The target is GTPase activating protein homolog 4 (mgp4) from Dictyostelium discoideum: IPIEEIMFKQKSKFPNLDIPYILVLLVNLIKKLDNGMGMKTEGIFRIPGHTSEVNALKKLINEQGEYQFPPDLYSIHPIASLLKLWLREMPQPLIPNYVYDKSLECQSIEEFIVFFKFLPASNQKIITYLAGFLNELVQPDNVVTSKMNLDNVAMVFAPSFLRCDSQDMILANVDREKTLVKLIIEGYLKLS

The starting binder is a nanobody: EVQLVESGGGLVQPGGSLRLSCAASGFTFSDYAMGWFRQAPGQEREFVALISWSGGSTDYSDSAKGRFTISRDNAKNTVYLQMNSLKPEDTGVYFCAASRDYYTEGDYYDYWGQGTQVTVSS

Modelled complex:
Amino acid sequence: IPIEEIMFKQKSKFPNLDIPYILVLLVNLIKKLDNGMGMKTEGIFRIPGHTSEVNALKKLINEQGEYQFPPDLYSIHPIASLLKLWLREMPQPLIPNYVYDKSLECQSIEEFIVFFKFLPASNQKIITYLAGFLNELVQPDNVVTSKMNLDNVAMVFAPSFLRCDSQDMILANVDREKTLVKLIIEGYLKLS
Amino acid sequence: EVQLVESGGGLVQPGGSLRLSCAASGFTFSDYAMGWFRQAPGQEREFVALISWSGGSTDYSDSAKGRFTISRDNAKNTVYLQMNSLKPEDTGVYFCAASRDYYTEGDYYDYWGQGTQVTVSS
Repeated sequence: IPIEEIMFKQKSKFPNLDIPYILVLLVNLIKKLDNGMGMKTEGIFRIPGHTSEVNALKKLINEQGEYQFPPDLYSIHPIASLLKLWLREMPQPLIPNYVYDKSLECQSIEEFIVFFKFLPASNQKIITYLAGFLNELVQPDNVVTSKMNLDNVAMVFAPSFLRCDSQDMILANVDREKTLVKLIIEGYLKLS
Repeated sequence: EVQLVESGGGLVQPGGSLRLSCAASGFTFSDYAMGWFRQAPGQEREFVALISWSGGSTDYSDSAKGRFTISRDNAKNTVYLQMNSLKPEDTGVYFCAASRDYYTEGDYYDYWGQGTQVTVSS
């Protein structure tokens, strides 16, 4: 479902929310679970949730609506997996295919910002929100326990931000995609 | 050049066993989750088994659970599918696939092998 359709459908329940509620829900669950220690979970975003649990969460959200989701039924790994999966399943990637090649040329957050400001408003807001969350995730007090540093997080999130349309370029672009995601996470304050 | 080469297929009687192998080259094997998929004639390709980067996590389709075991040897760049208690409905071409994340959806896999035929016939 396109981002615009999601935002239209959620407006009656969340009129002041400018990004999909599912993203806010999943991020807040990660922060709140395990007595507020969810972001310190070893291997978060790297260790997958069991597919049966991820699928059960996905069905529950689809059937109950994003706003009626009971938070105490979940563990960290399926929630983290679902966040990445939800982004991967969007009809268009967060960084749209028409700017894919240009985005990979960026060597700094300032170069990224030049075209970022012309992306659809929804994409800008989602990217800014996720970058802020991921920047918090990779702070030293979380990494010492989670073992998920900036490089690790950028690697596992690259498929959630970007999609290579050229089969023969997938391997060549893996490190470039990771580098771009690192720039976005490190420079997130400049996105706003 | 990325290559995934399946082997170990063949003809087997119902109740029999086969072990499939998939040799990978041209990419950093330990950075990829690996999956097995199968396709019967006239059917769409379907998920069979999935194993995480380190081998620490596995998942199976309902039809494979309890009969099939996926494993990997990152030192040999190889993923395996041990298939026991084979049934005629397991007949099909079995494909090895690689993805940067842990997916059951085949459309999300970056690389595919050519497949190996498994035939279960009495």

The site includes a target loop running through R46, I47 and P48, the adjoining T51, a helix bearing K84, R88 and E89, and a hydrophobic patch around I170, L171 and V174. All structures and outcomes here are computed, not measured, and come from assessing the interface of predicted complexes. Numbering is sequential along each chain, and residues are the binder's unless called the target's. Each variant is compared with the parent sequence, the best design so far.

## Variant 1

Q: In CDR2, L50 has no stable contact and S52 rests on target P48. What comes of L to F at position 50 with S to T at position 52?

A: The calculation has no real preference, so the parent sequence stays. F50 and T52 both touch target P48, but the added contact brings no evident gain.

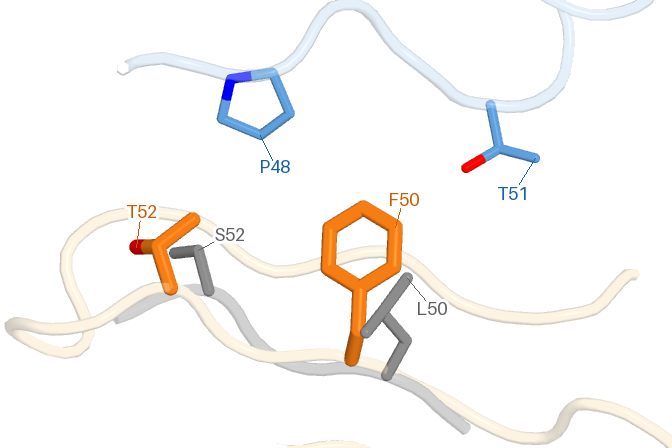
Edits L to F at position 50 and S to T at position 52, old side chains gray and new orange, with target P48 and T51 in blue. Only one of the repeated predictions is pictured each time, with dashes for its possible hydrogen bonds; some don't hold up in repeat predictions, and the text doesn't count them.

## Variant 2

Q: S52 touches target P48, and Y108 in CDR3 lies against target R88 and E89. How does S to T at position 52 fare with Y to F at position 108?

A: The pair is disfavored by the calculation and dropped. Both positions keep their partners, and F108 reaches target L85 as Y103 loses it. The missing hydroxyl may matter beside charged neighbors, though this edit is not isolated.

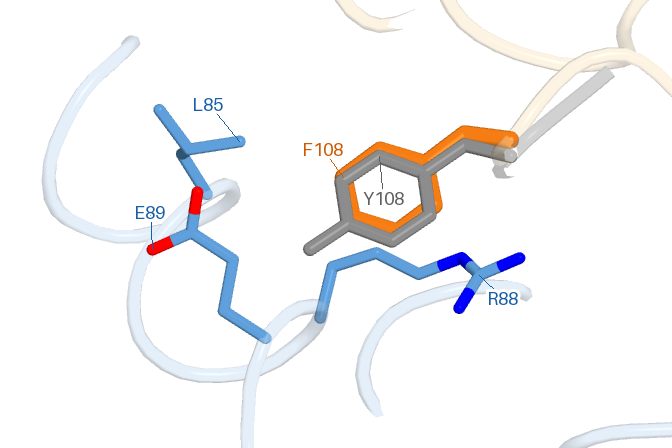
Y to F at position 108, with target L85, R88 and E89.

## Variant 3

Q: In CDR3, D101 forms a salt bridge with target K84, and Y103 contacts target L85 and R88. What about D to E at position 101 and Y to P at position 103?

A: The calculation disfavors them, and neither is kept. The salt bridge survives, but the binder shifts: P103 meets target P48, and D59 loses its hydrogen bond to the backbone of target T51. Proline may reshape the loop, or the longer acid may displace it.

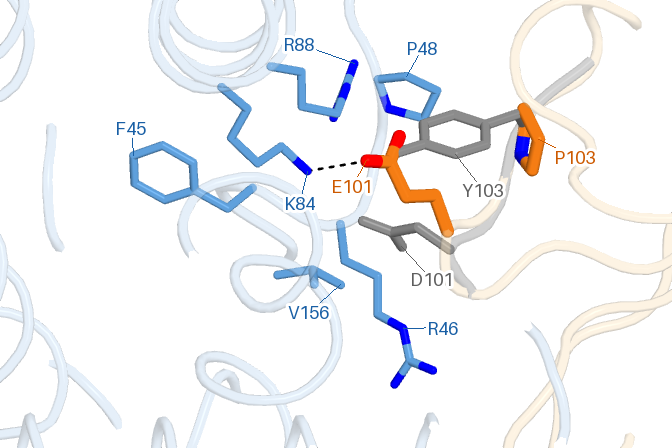
D to E at position 101 and Y to P at position 103, with the old binder overlaid on the new pose, near target P48, K84 and R88.

## Variant 4

Q: L50 lacks a regular partner, while Y108 touches target R88 and E89. What happens with L to F at position 50 and Y to F at position 108?

A: This combination is disfavored, leaving the parent sequence unchanged. F50 meets target P48 and F108 keeps the old contacts. However, S52 loses target P48 and Y103 loses target L85, which may outweigh the gains.

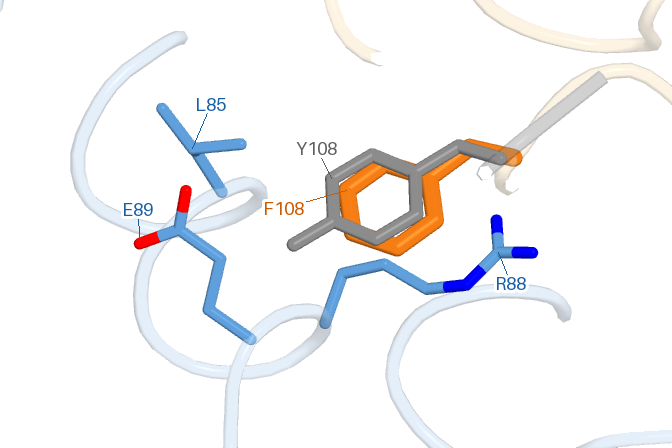
Y to F at position 108, beside target L85, R88 and E89.

## Variant 5

Q: T104 in CDR3 touches target T51, and Y108 touches target R88 and E89. What follows from T to E at position 104 and Y to F at position 108?

A: The variant is probably disfavored and is set aside. E104 gains a hydrogen bond to target T51, and F108 adds target L85. These contacts do not explain a setback.

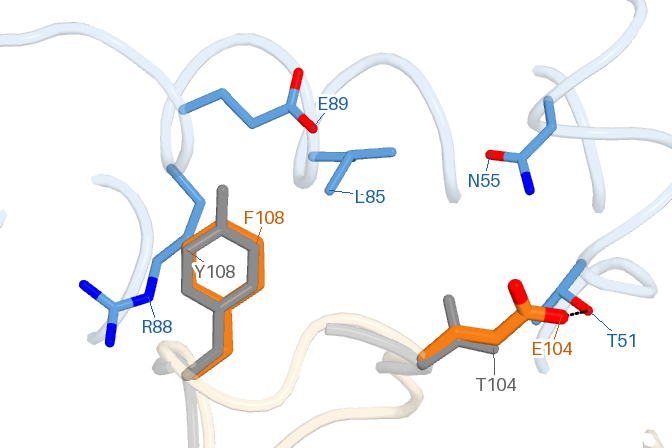
T to E at position 104 and Y to F at position 108, with target T51, L85, R88 and E89.

## Variant 6

Q: Y32 in CDR1 grazes target L171 and V174, L50 and G55 in CDR2 lack stable contacts, and Y108 meets target R88 and E89. What about Y to W at position 32, L to Y at position 50, G to R at position 55 and Y to F at position 108?

A: The calculation favors this variant, which becomes the parent sequence. W32 settles against target L171 and Y50 against target P48, while R55 finds no lasting partner and F108 keeps the old ones. Larger rings plausibly cover these two nonpolar spots better, but no single edit can take the credit.

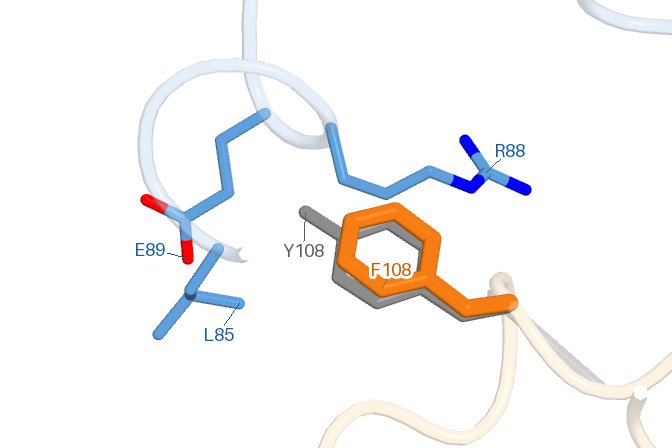
Y to F at position 108, near target L85, R88 and E89.

## Variant 7

Q: S30 in CDR1 and R55 have no regular partners, while S57 in CDR2 touches target P48. How do S to D at position 30, R to S at position 55 and S to E at position 57 fare?

A: They are neither favored nor disfavored, and are not kept. S55 hydrogen bonds to target R46, and E57 forms a salt bridge with it while touching target I47 and P48. The cost of removing water from these polar groups may offset the new bonds.

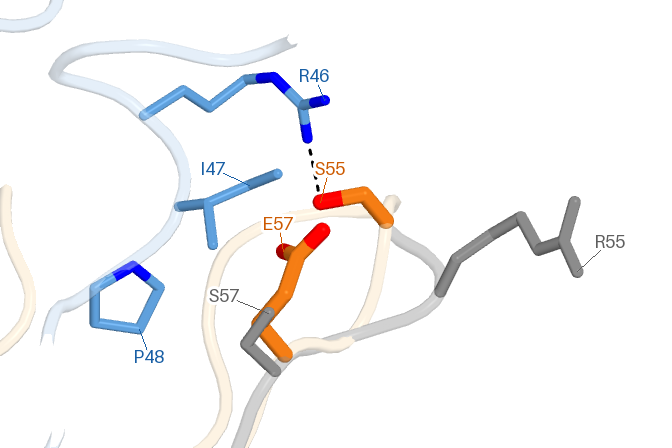
R to S at position 55 and S to E at position 57, with target R46, I47 and P48.

## Variant 8

Q: W32 contacts target L171, Y50 contacts target P48, and R55 has no stable partner. What comes of W to F at position 32, Y to L at position 50 and R to G at position 55?

A: The set is strongly disfavored by the calculation and discarded. F32 still reaches target L171, but L50 loses target P48, and Y102 loses its hydrogen bond to target S81. Reduced aromatic coverage is a likely cause, although the edits cannot be separated.

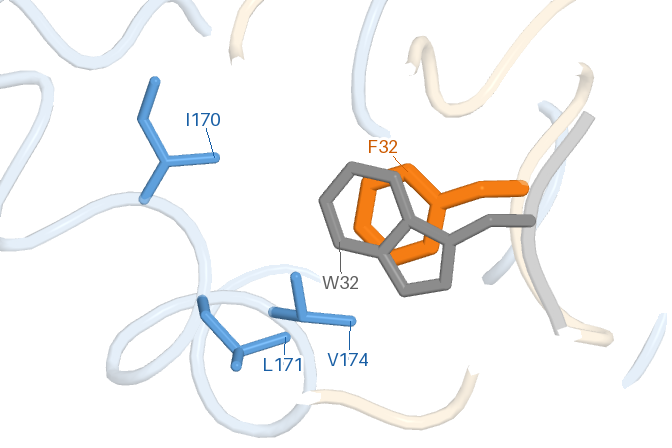
W to F at position 32, with target I170, L171 and V174.

## Variant 9

Q: R55 makes no consistent contact. What does R to S at position 55 do alone?

A: The calculation is essentially indifferent, and the parent sequence stands. S55 also lacks a partner, suggesting that arginine contributes little in this background.

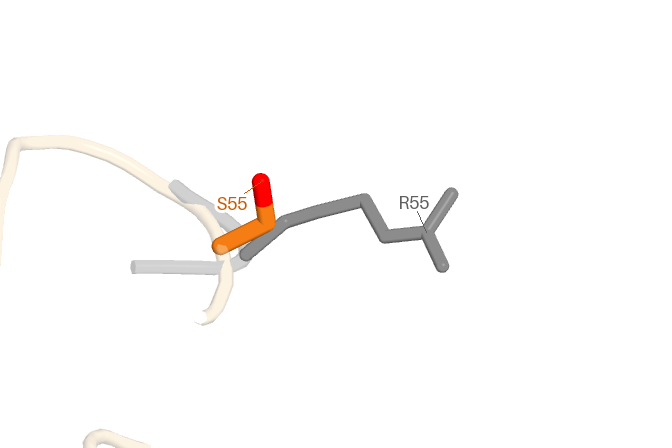
R to S at position 55, with no target residue near enough to draw.

## Variant 10

Q: In CDR2, Y50 and S57 touch target P48, while S54 has no lasting contact. What about Y to F at position 50, S to D at position 54 and S to E at position 57?

A: Slightly favored, these edits enter the parent sequence. F50 stays on target P48, D54 has no regular partner, and E57 forms a salt bridge with target R46 while contacting target I47 and P48. Negative charge near that arginine may help, though the same bridge brings no net gain in variant 7.

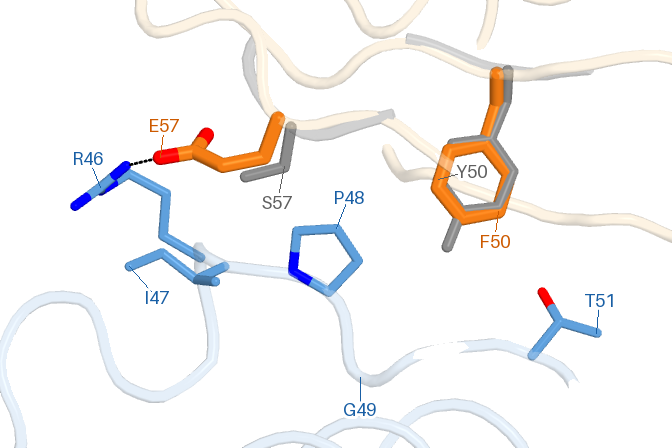
Y to F at position 50 and S to E at position 57, with target R46, I47 and P48.

## Variant 11

Q: S30 lacks a stable contact, F50 rests on target P48, and S52 only brushes target R46. What happens with S to D at position 30, F to Y at position 50 and S to T at position 52?

A: The calculation favors the trio, making this the parent sequence. Y50 and T52 both meet target P48, while D30 has no consistent partner. Threonine's methyl group may improve the fit, but any benefit seems to depend on context, since variants 1 and 2 carry it without improving.

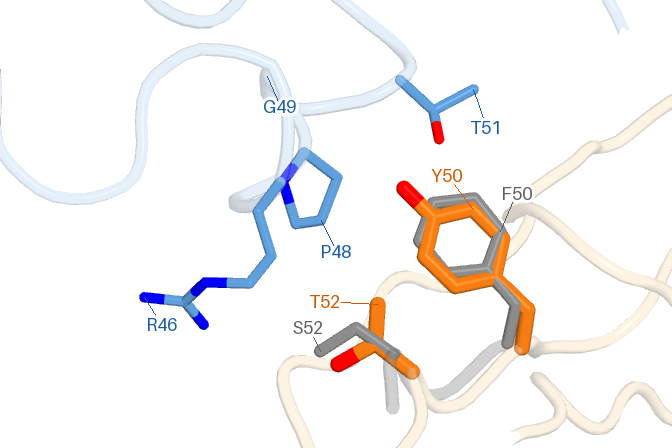
F to Y at position 50 and S to T at position 52, with target R46, P48 and T51.

## Variant 12

Q: D110 in CDR3 touches target I170 and hydrogen bonds through its backbone to target Q167. How does D to F at position 110 fare?

A: It is heavily disfavored, so D110 stays. F110 keeps both contacts, but Y111 loses target I170 and Y103 loses target R88. The bulky ring may disturb how CDR3 sits, and the lost charge may also count.

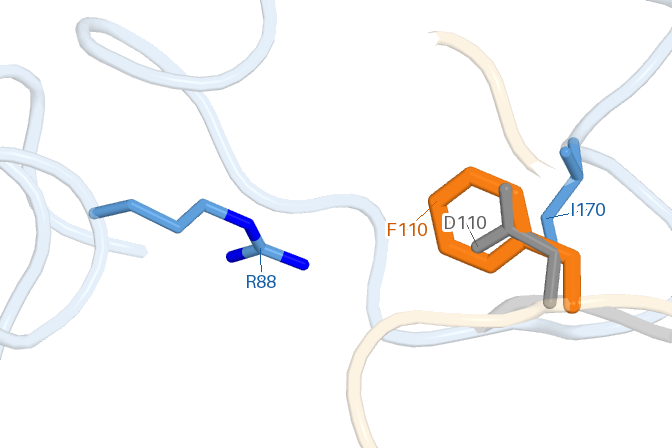
D to F at position 110, with target R88 and I170.

## Variant 13

Q: R55 now forms a salt bridge with target E42 and lies against the like-charged target R46, while S99 and G106 in CDR3 lack stable contacts. What about R to S at position 55, S to A at position 99 and G to D at position 106?

A: The result is about even, and the parent sequence is retained. S55 merely skims target R46, and A99 and D106 find no regular partners. Losing an attraction and a repulsion together may cancel out.

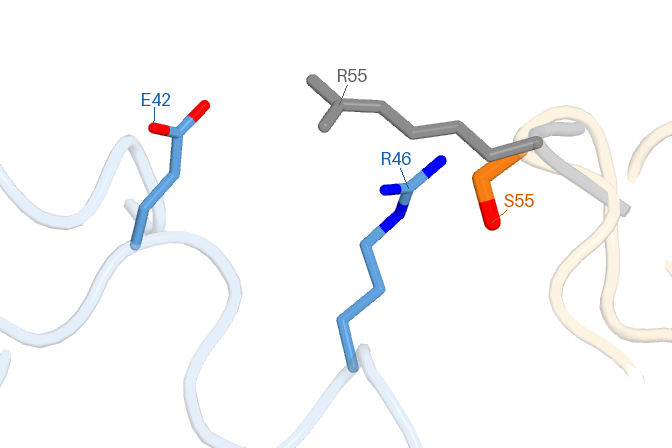
R to S at position 55, with target E42 and R46.

## Variant 14

Q: R55 contacts target E42 and R46, and D110 contacts target Q167 and I170. What follows from R to S at position 55 with D to E at position 110?

A: The calculation slightly disfavors the pair, and neither is kept. S55 has no stable contact, while E110 preserves both old ones. Since S55 appears in otherwise neutral variants, the longer acid is the likelier cause.

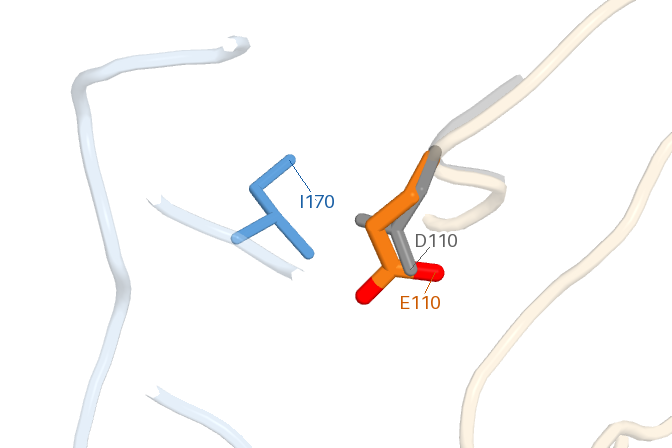
D to E at position 110, with target I170.

## The final design

Variant 11 is the best overall, strongly favored over the start and with a confidently predicted interface: EVQLVESGGGLVQPGGSLRLSCAASGFTFDDWAMGWFRQAPGQEREFVAYITWDRGETDYSDSAKGRFTISRDNAKNTVYLQMNSLKPEDTGVYFCAASRDYYTEGDFYDYWGQGTQVTVSS

It differs from the start by D30, W32, Y50, T52, D54, R55, E57 and F108.

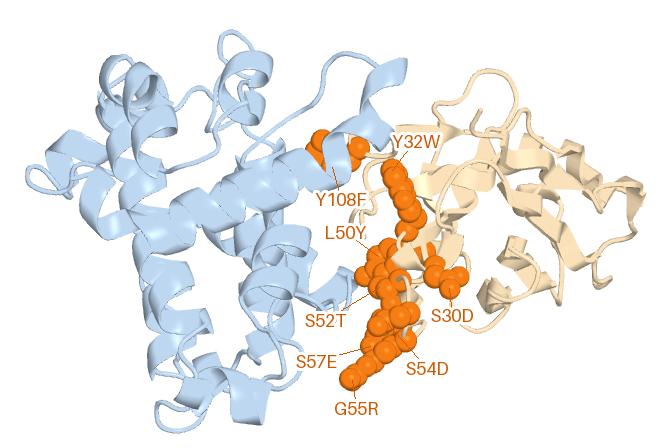
The whole final complex, target pale blue and binder pale orange, with side chains changed from the start as orange spheres.

The predictions favor designs with large aromatics on two nonpolar spots: W32 on target L171, alongside V2 and F27, and Y50 on target P48, alongside T52 and E57. These gains come only in combinations.

In the modelled interface, D101 and R100 supply opposite charges for target K84 and E177, respectively. D59 hydrogen bonds to target T51, and Y102 to target S81 and K84. The ring of W53 covers target R46 and V156, and that of Y111 covers target I170 and L171.

Position 55 tolerates arginine or serine, and F108 is carried along with no demonstrated benefit of its own. The predictions favor keeping the short acid at position 110 and especially avoiding phenylalanine there. They also argue against shrinking positions 32, 50 and 55 together, and against pairing glutamate at 101 with proline at 103.